# A minibinder for an archaeal metal-dependent transcriptional regulator

The surface covered by this 91-residue minibinder was a mostly helical patch, bordered by a strand and loops, with nonpolar side chains in the middle and lysines and arginines around the rim. It belonged to a metal-dependent transcriptional regulator from a Candidatus Bathyarchaeota archaeon.

Target sequence: MLTHLESRYLLTIYREGLSSEYVKPARIARLFKVKTPTSISILQNLVLKGYIIYMPRVGVKLTSEGVDYVDNLLHKHRVLERFLHDILGFTKEEAHEESSRIDFFISDKFAECLCRLLDTPEYCPCGFRIPHKH

Starting binder: PSLLQFMLDVMDEFLEEYFPDDDEEAYDFFDVFMDFVMVYPQKNVPSDGDDDEDLKEIFKKFEEYFEKHPDPKNSGPVKKLMDFVEEKANQ

Modelled complex:
């Protein structure tokens, strides 16, 4: 089971590396403004758990398990954005911010029910694809 | 957690003192140091000296790692780091 900060690290690696390129550890640490011991601990745990690989003198990259985790997190995130924007009247920016505070903490069942309530939307309010499980 | 934690704290202090603007050089140097920490076996961490001697020894291992993978743009920062560690260990 991942911590909230570990999930944010994976999401950042996905976005910075476009899932297929290596990302420098210091780049990630700067974005989160975490101390060196914390950043190393997060990366070592993610390697141990099989979500990233570390390549000496190159950086970190998501494994297939890491990509699968991020896809599920993005499903939650983007379904929440759709709900917040379309139903609750949040702006796109407000929906993104609120969803970022909530997405990690909701269950797969909650996200699936919400997705069905919204008629399985293909895109978030900003136009990004919503990943769906088979 | 103790010696590695001290090493990481010393590195954070050094970065704040010598790279206050968080520019690309700071990123590049931080990544060089992080690479050593990610690959260095925990079982090889010094544990039989006092904290100051163990600190100097682990940073010497970092310097040895750097010399095996030379990076001329970071030679200056590494030299300054070793001086910083020596000053720290003598306080």
């Amino acid at each position: 089971m991942l911590t909230h900060l570990e999930s944010r690290y994976l999401l950042t690696i996905y976005r910075e590396g476009l899932s297929s390129e290596y990302v420098k550890p210091a780049r990630i640490a700067r974005l989160f403004k975490v101390k060196t011991p914390t950043s190393i601990s997060i990366l070592q745990n993610l390697v141990l758990k099989g979500y990233i690989i570390y390549m000496p003198r190159v950086g970190v990259k998501l494994t297939s398990e890491g990509v699968d985790y991020v896809d599920n997190l993005l499903h939650k995130h983007r379904v929440l954005e759709r709900f917040l924007h379309d139903i609750l009247g949040f702006t796109k920016e407000e929906a993104h911010e609120e969803s970022s505070r909530i997405d990690f903490f909701i269950s797969d069942k909650f996200a699936e029910c919400l997705c069905r309530l919204l008629d399985t939307p293909e895109y978030c309010p900003c136009g990004f694809r919503i990943p769906h499980k088979h | 957690p103790s010696l590695l934690q001290f090493m990481l704290d010393v590195m954070d202090e050094f970065l704040e003192e010598y790279f206050p603007d968080d520019d690309e050089e700071a990123y590049d140097f931080f990544d060089v140091f992080m690479d050593f920490v990610m690959v260095y076996p925990q079982k090889n961490v010094p544990s039989d000296g006092d904290d100051d001697e163990d600190l100097k020894e682990i940073f010497k291992k970092f310097e040895e790692y750097f010399e095996k993978h030379p990076d001329p743009k970071n030679s200056g920062p590494v030299k300054k780091l070793m001086d910083f560690v020596e000053e720290k260990a003598n306080q």

All structures and effects on binding described here were computed, not measured, and reflect a prediction model's assessment of the interface. Each mutant was made from the best design so far, called the incumbent, and compared with it. Mutations were carried forward only when a mutant became the new incumbent.

## Helix 2 and the target's basic rim

The first mutant combined D22E and H69Q and was predicted to bind about as tightly as the starting design. Binder loop position 22 only grazed the target's Arg30 with either acid. The binder's His69, also in a loop, had hydrogen-bonded to and rested against the target's Arg57, which Gln69 hardly reached. The neighbouring binder residue Pro70 settled against that arginine, perhaps compensating.

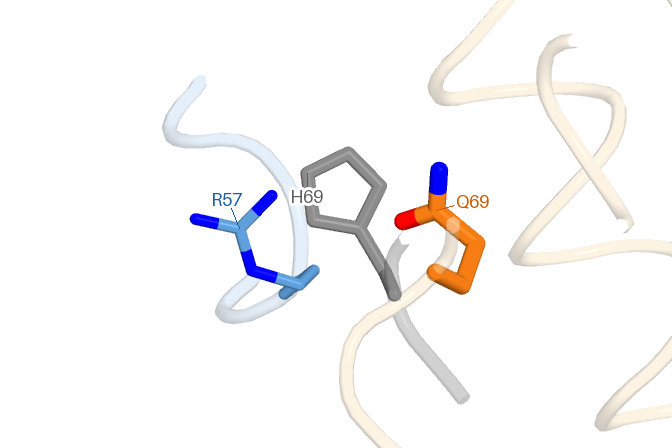
H69Q beside the target's Arg57, with the old side chain in gray, the new one in orange and the target in blue. Here and below, any dashes link polar atoms that lie close in one sampled model; only those that persist from model to model count as bonds in the text.

With D21S and D31E, predicted binding was weaker, and the binder could not be placed reliably. Its loop residue Asp21 had made no lasting contact, whereas Asp31 in helix 2 had lain against the target's Lys24 and Ala26 and hydrogen-bonded to the Ala26 backbone. Glutamate's extra methylene may have spoiled that fit, although D31E was not tested alone.

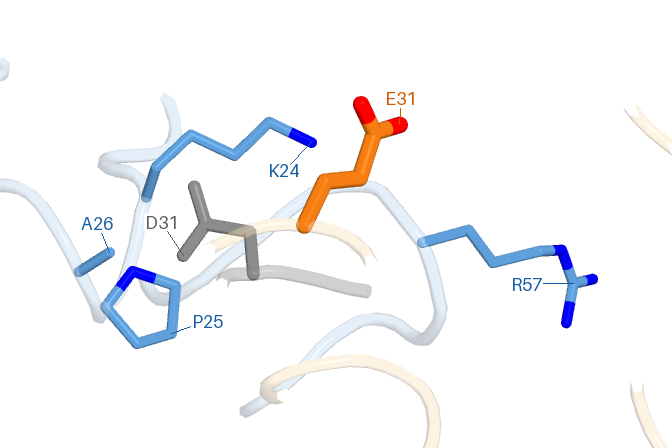
D31E laid onto the incumbent's pose, near the target's Lys24, Pro25, Ala26 and Arg57.

Pairing D31E with V37A gave a mutant predicted to bind much more weakly, again with an uncertain placement. Besides lengthening the acid, it shortened the binder's Val37, which had leaned on the target's Ile40 from helix 2. Losing nonpolar contact there may have added to a poor fit at position 31.

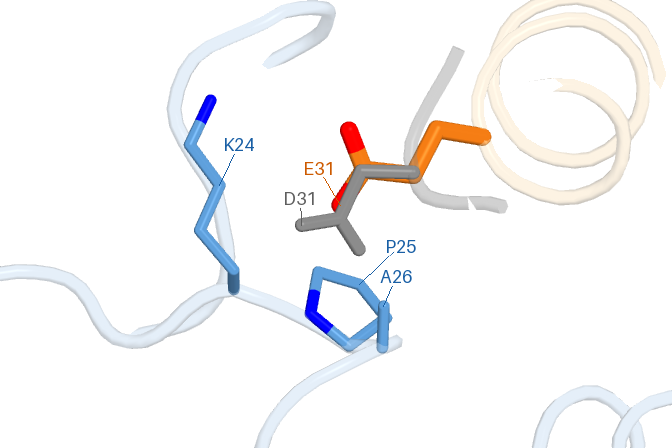
D31E with the target's Lys24, Pro25 and Ala26.

Y27H and D35Y, both in helix 2, made predicted binding far weaker. The binder's Tyr27 had covered the target's Ala26 and Arg30, while its Asp35 had touched the target's Pro56 and hydrogen-bonded to Tyr54 and the Arg57 backbone. No dependable complex emerged, and either the smaller ring at 27 or the bulky, uncharged one at 35 could have been responsible.

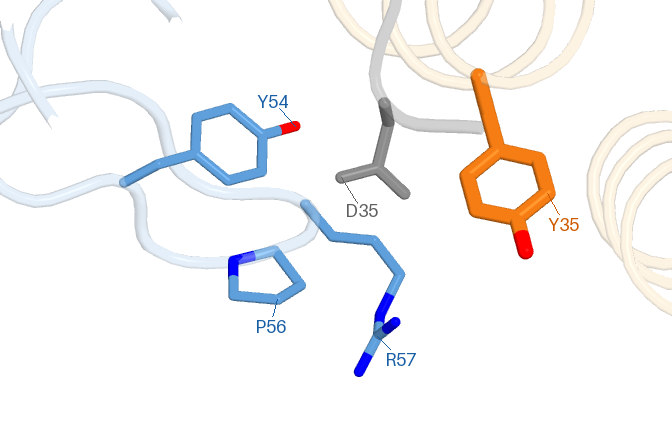
D35Y superimposed on the incumbent's pose, beside the target's Tyr54, Pro56 and Arg57.

The mutant carrying D31Y and H69E was also expected to bind much more weakly, and its position on the target was unresolved. It put a large ring where the binder's Asp31 had approached the target's Ala26 backbone, and removed the histidine that had held the target's Arg57. An acid might seem a natural partner for arginine, but any such attraction did not rescue this pair.

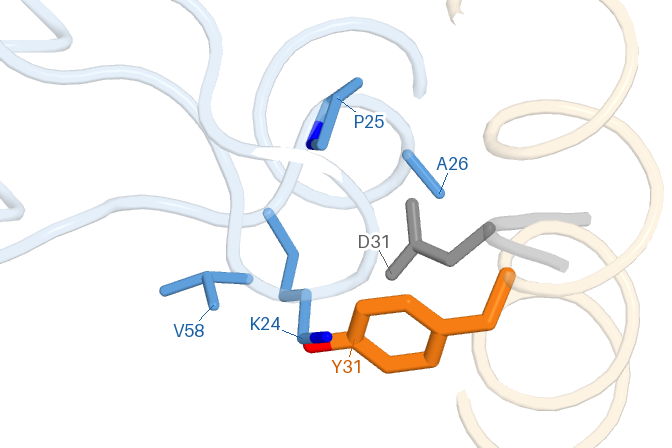
D31Y laid onto the incumbent's pose, with the target's Lys24, Pro25, Ala26 and Val58.

On its own, M34N weakened predicted binding and left the docking uncertain. The binder's Met34 had reached from helix 2 into a patch formed by the target's Pro25, Ile40 and Leu43. Methionine is long, flexible and nonpolar, so a short polar amide was probably a poor substitute on this surface.

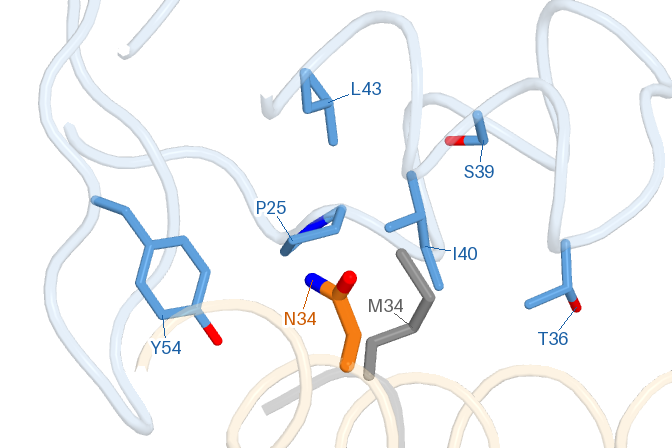
M34N among the target's Pro25, Ile40, Leu43 and their neighbours.

## Helix 1 and the target's Thr36 and Pro37

D9E left predicted binding essentially unchanged. Position 9 in the binder's helix 1 only brushed the target's Pro37, as aspartate or glutamate, which suggested room for either acid. Elsewhere, the hydrogen bond from binder His69 to target Arg57 disappeared at no evident cost.

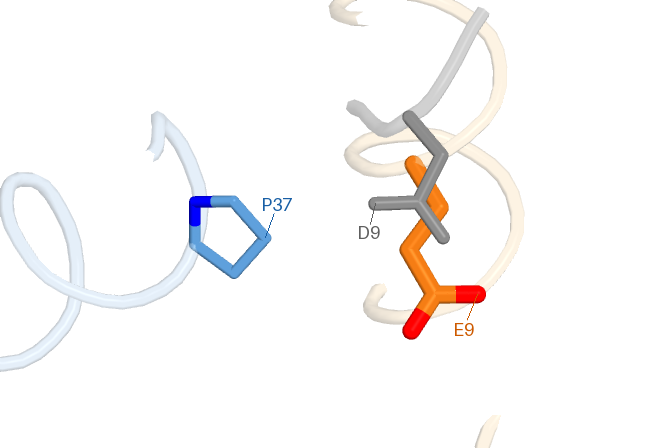
D9E next to the target's Pro37.

L8Q together with D22T was predicted to bind far more weakly, and gave no trustworthy arrangement of the two chains. Leu8 in the binder's helix 1 had sat against the target's Pro37 and Ile40, while the binder's Asp22 had skimmed the target's Arg30. The pair made a nonpolar contact polar and removed a charge near the basic rim, and the two effects could not be separated.

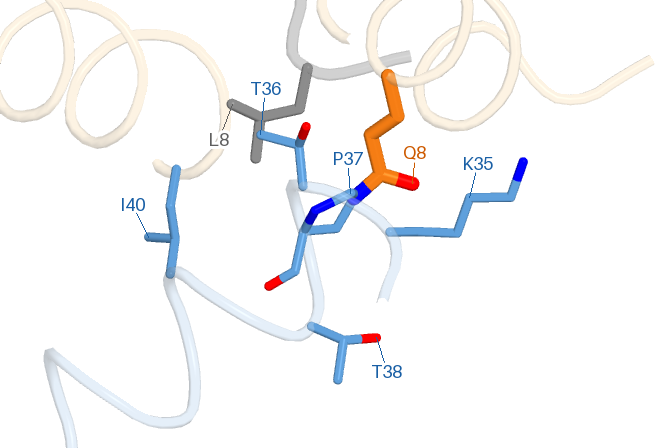
L8Q overlaid on the incumbent's pose, near the target's Thr36, Pro37 and Ile40.

For D12G with D23E, the prediction was weaker binding, without a clear binding mode. Asp12 in the binder's helix 1 had hydrogen-bonded to both the side chain and backbone of the target's Thr36, whereas the binder's loop residue Asp23 had no regular partner. Glycine cannot supply those side-chain bonds and tends to loosen helices, making it the likelier, though unproven, cause.

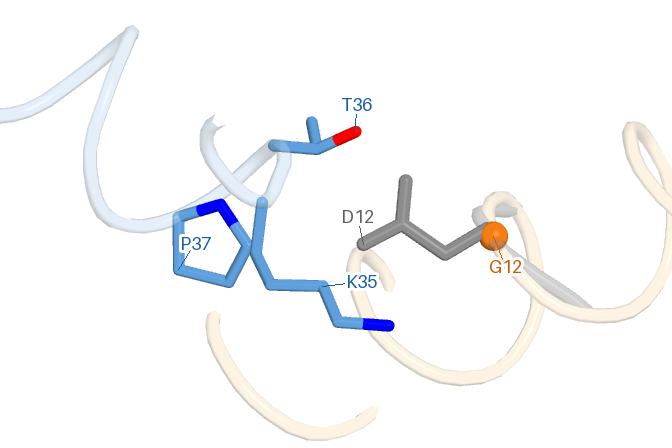
D12G laid onto the incumbent's pose, by the target's Lys35, Thr36 and Pro37.

## Helix 2 across the nonpolar centre and the target's Tyr54

The mutant with V39S and P41L was predicted to bind more tightly and became the incumbent. Near the end of helix 2, the binder's Val39 had touched the target's Pro56, and Ser39 instead hydrogen-bonded to the target's Tyr54. Binder Pro41 had lacked a stable contact, but Leu41 lay against the target's Gln44. Replacing proline may also have eased the helix, though neither mutation was tested alone.

Nearby contacts shifted too. The binder's Asp35 and Gln42 gained backbone-mediated hydrogen bonds with target Tyr54, and its Asp31 traded the bond to target Ala26 for a salt bridge with Lys24. The binder's Asp35 and Met38 drew away from the target's Pro56 and Gln44, respectively.

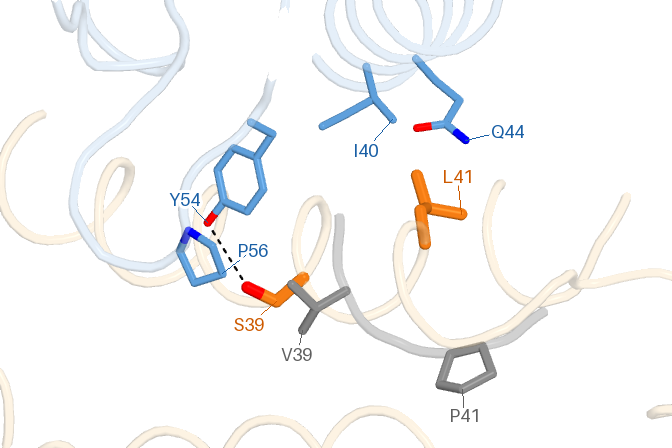
V39S and P41L with the target's Ile40, Gln44, Tyr54 and Pro56.

F30L, added to that design, made predicted binding much tighter and was carried forward as well. In the binder's helix 2, Phe30 had contacted the target's Ala26, Ala29 and Thr36, and Leu30 kept only Ala26. The contacts alone did not explain the gain, but a smaller nonpolar side chain may have let the helix seat more comfortably than the rigid ring had.

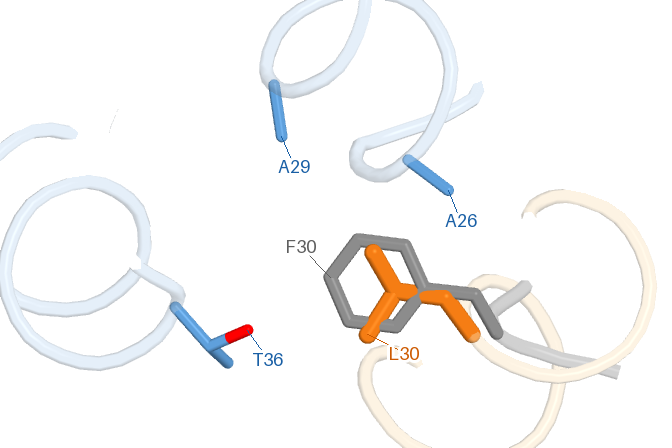
F30L facing the target's Ala26, Ala29 and Thr36.

M34N was tried again on the new incumbent, where it was predicted to bind much more weakly. The binder's Met34 had lain on the target's Pro25, Ala26 and Ile40, and Asn34 still reached Pro25 and Ile40. As before, the likely cost was an amide giving up water for a nonpolar surface that offered it no hydrogen bonds.

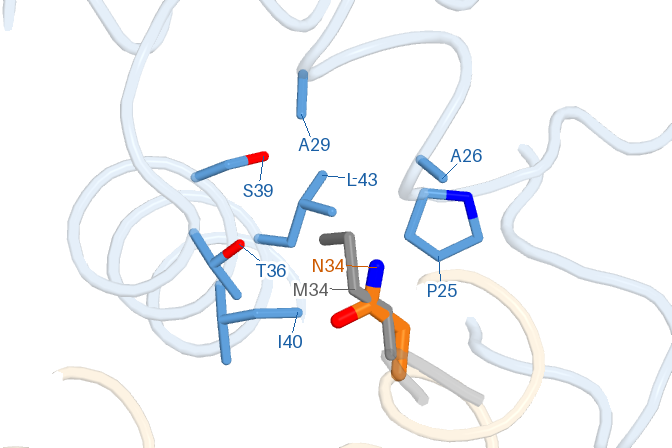
M34N surrounded by target residues including Pro25, Ala26 and Ile40.

Much weaker binding was also predicted for D35L, whose placement was unreliable. The binder's Asp35 had rested on the target's Arg57 and hydrogen-bonded to its backbone and to Tyr54. Leucine branches like aspartate but lacks its charge and oxygen atoms, suggesting that this site depended on polar chemistry, consistent with the earlier mutant containing D35Y.

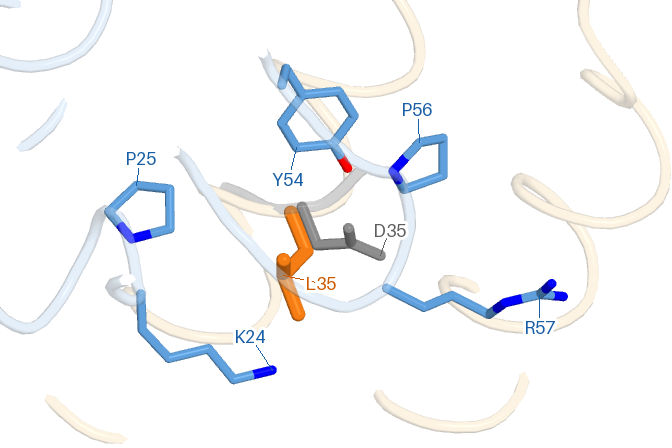
D35L near the target's Tyr54, Pro56 and Arg57.

V37L sharply weakened predicted binding. Either side chain at binder position 37 met the target's Ile40, and the binder's Leu30 and Gln42 even gained contacts with target Thr36 and Tyr54. However, binder Asp12 lost its bond to the Thr36 backbone, so the added bulk may have nudged the interface out of register.

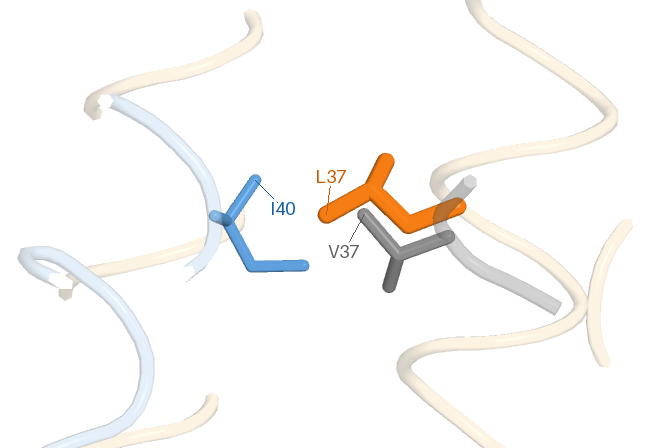
V37L against the target's Ile40.

## Around the target's Arg30 and Thr36

The E24W mutant was predicted to bind more weakly. Early in helix 2, the binder's Glu24 had formed a salt bridge with the target's Arg30, and tryptophan found no lasting contact in its place. A charge pair seemed to serve this edge better than a large ring.

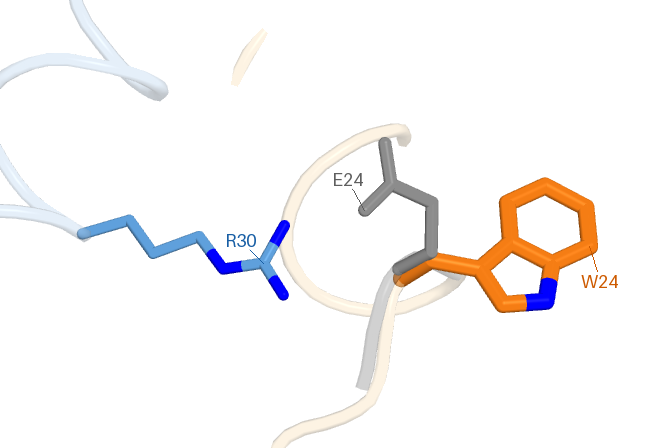
E24W and the target's Arg30.

With F33I, modelled binding became far weaker. Phe33 in the binder's helix 2 had only just reached the target's Thr36, and Ile33 made no consistent contact, a difference too small to explain the result. The ring may have supported the binder's own packing, since other contacts moved: binder Asp31 and Met38 left target Lys24 and Ile40, while binder Leu30 and Met34 picked up new neighbours.

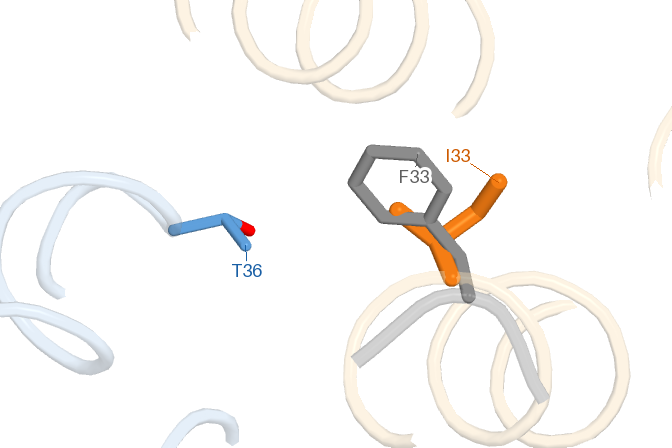
F33I near the target's Thr36.

D12Q gave weaker predicted binding. Like aspartate, the binder's Gln12 hydrogen-bonded to the side chain and backbone of the target's Thr36, and it added contacts with Lys35 and Pro37. The loss might therefore have come from removing a negative charge near that lysine, or from having to hold a longer side chain still.

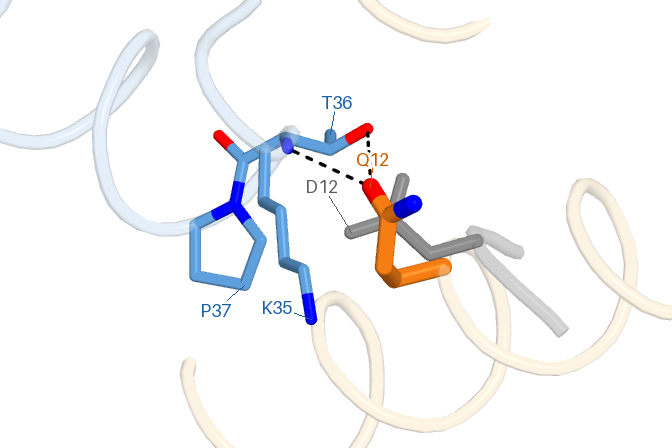
D12Q alongside the target's Lys35, Thr36 and Pro37.

L8Q, this time alone, was predicted to bind about as tightly as the incumbent and was not kept. The binder's Gln8 covered the target's Thr36, Pro37 and Ile40 just as leucine had. The large loss with L8Q and D22T may thus have arisen from D22T, the combination or the earlier background, and did not show a strict need for leucine.

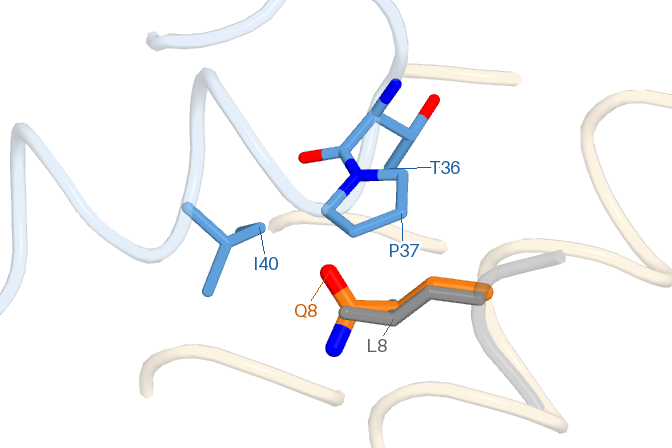
L8Q over the target's Thr36, Pro37 and Ile40.

## Helix 3 and the target's Arg57

Y65Q was predicted to bind much more weakly. From helix 3, the binder's Tyr65 had hydrogen-bonded to the target's Arg57, whereas Gln65 had no stable contact with the target. Glutamine can also form hydrogen bonds, but it probably lacked the reach and rigidity of the tyrosine ring.

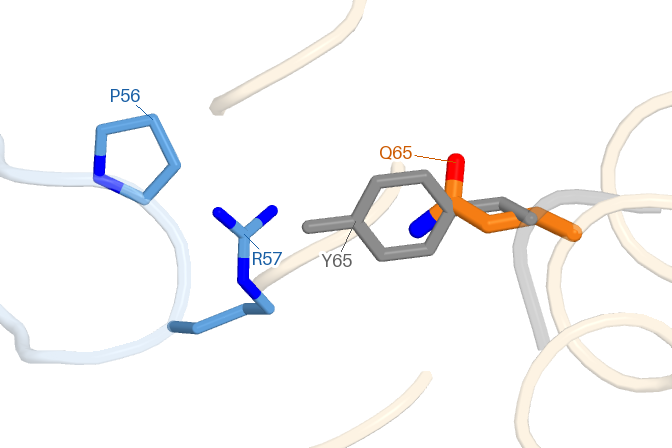
Y65Q with the target's Pro56 and Arg57.

## The interface as a whole

The best design carried F30L, V39S and P41L, and was predicted to bind much more tightly than the start, with a confidently modelled interface.

Final binder: PSLLQFMLDVMDEFLEEYFPDDDEEAYDFLDVFMDFVMSYLQKNVPSDGDDDEDLKEIFKKFEEYFEKHPDPKNSGPVKKLMDFVEEKANQ

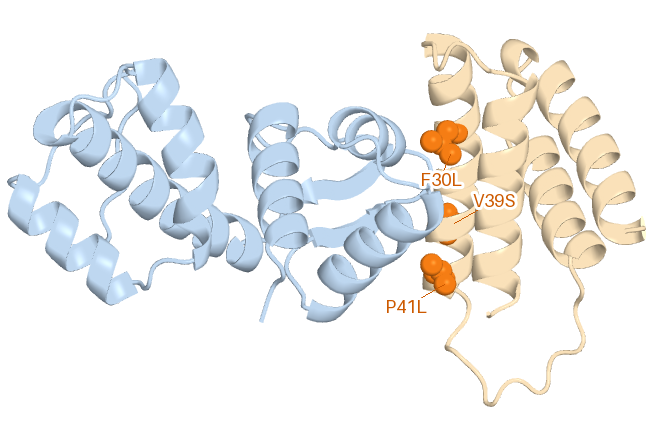
The whole final complex, with the target in pale blue, the binder in pale orange and the side chains changed by F30L, V39S and P41L as orange spheres.

The predictions favored a binder whose helix 2 laid well-sized nonpolar side chains over the target's Pro25, Ala26, Ile40 and Leu43. That meant leucine over phenylalanine at binder position 30, methionine at 34 and valine at 37, with Met38 alongside and Phe33 retained in support. At the end of that helix, Ser39 and Leu41 were favored as a pair, facing the target's Tyr54 and Gln44.

Around this centre, they favored short acids at binder positions 12 and 35, and probably 31, directed at the target's Thr36, Tyr54 with Arg57, and Lys24, respectively. The binder's Glu24 and Tyr65 secured the rim at the target's Arg30 and Arg57, while binder positions 8, 9, 22 and 69 each tolerated a substitution in at least one setting. The changes to avoid, by these predictions, were a short polar residue at 34, extra bulk at 30 or 37, loss of the rings at 33 and 65, and uncharged replacements for the acids at 12, 24 and 35.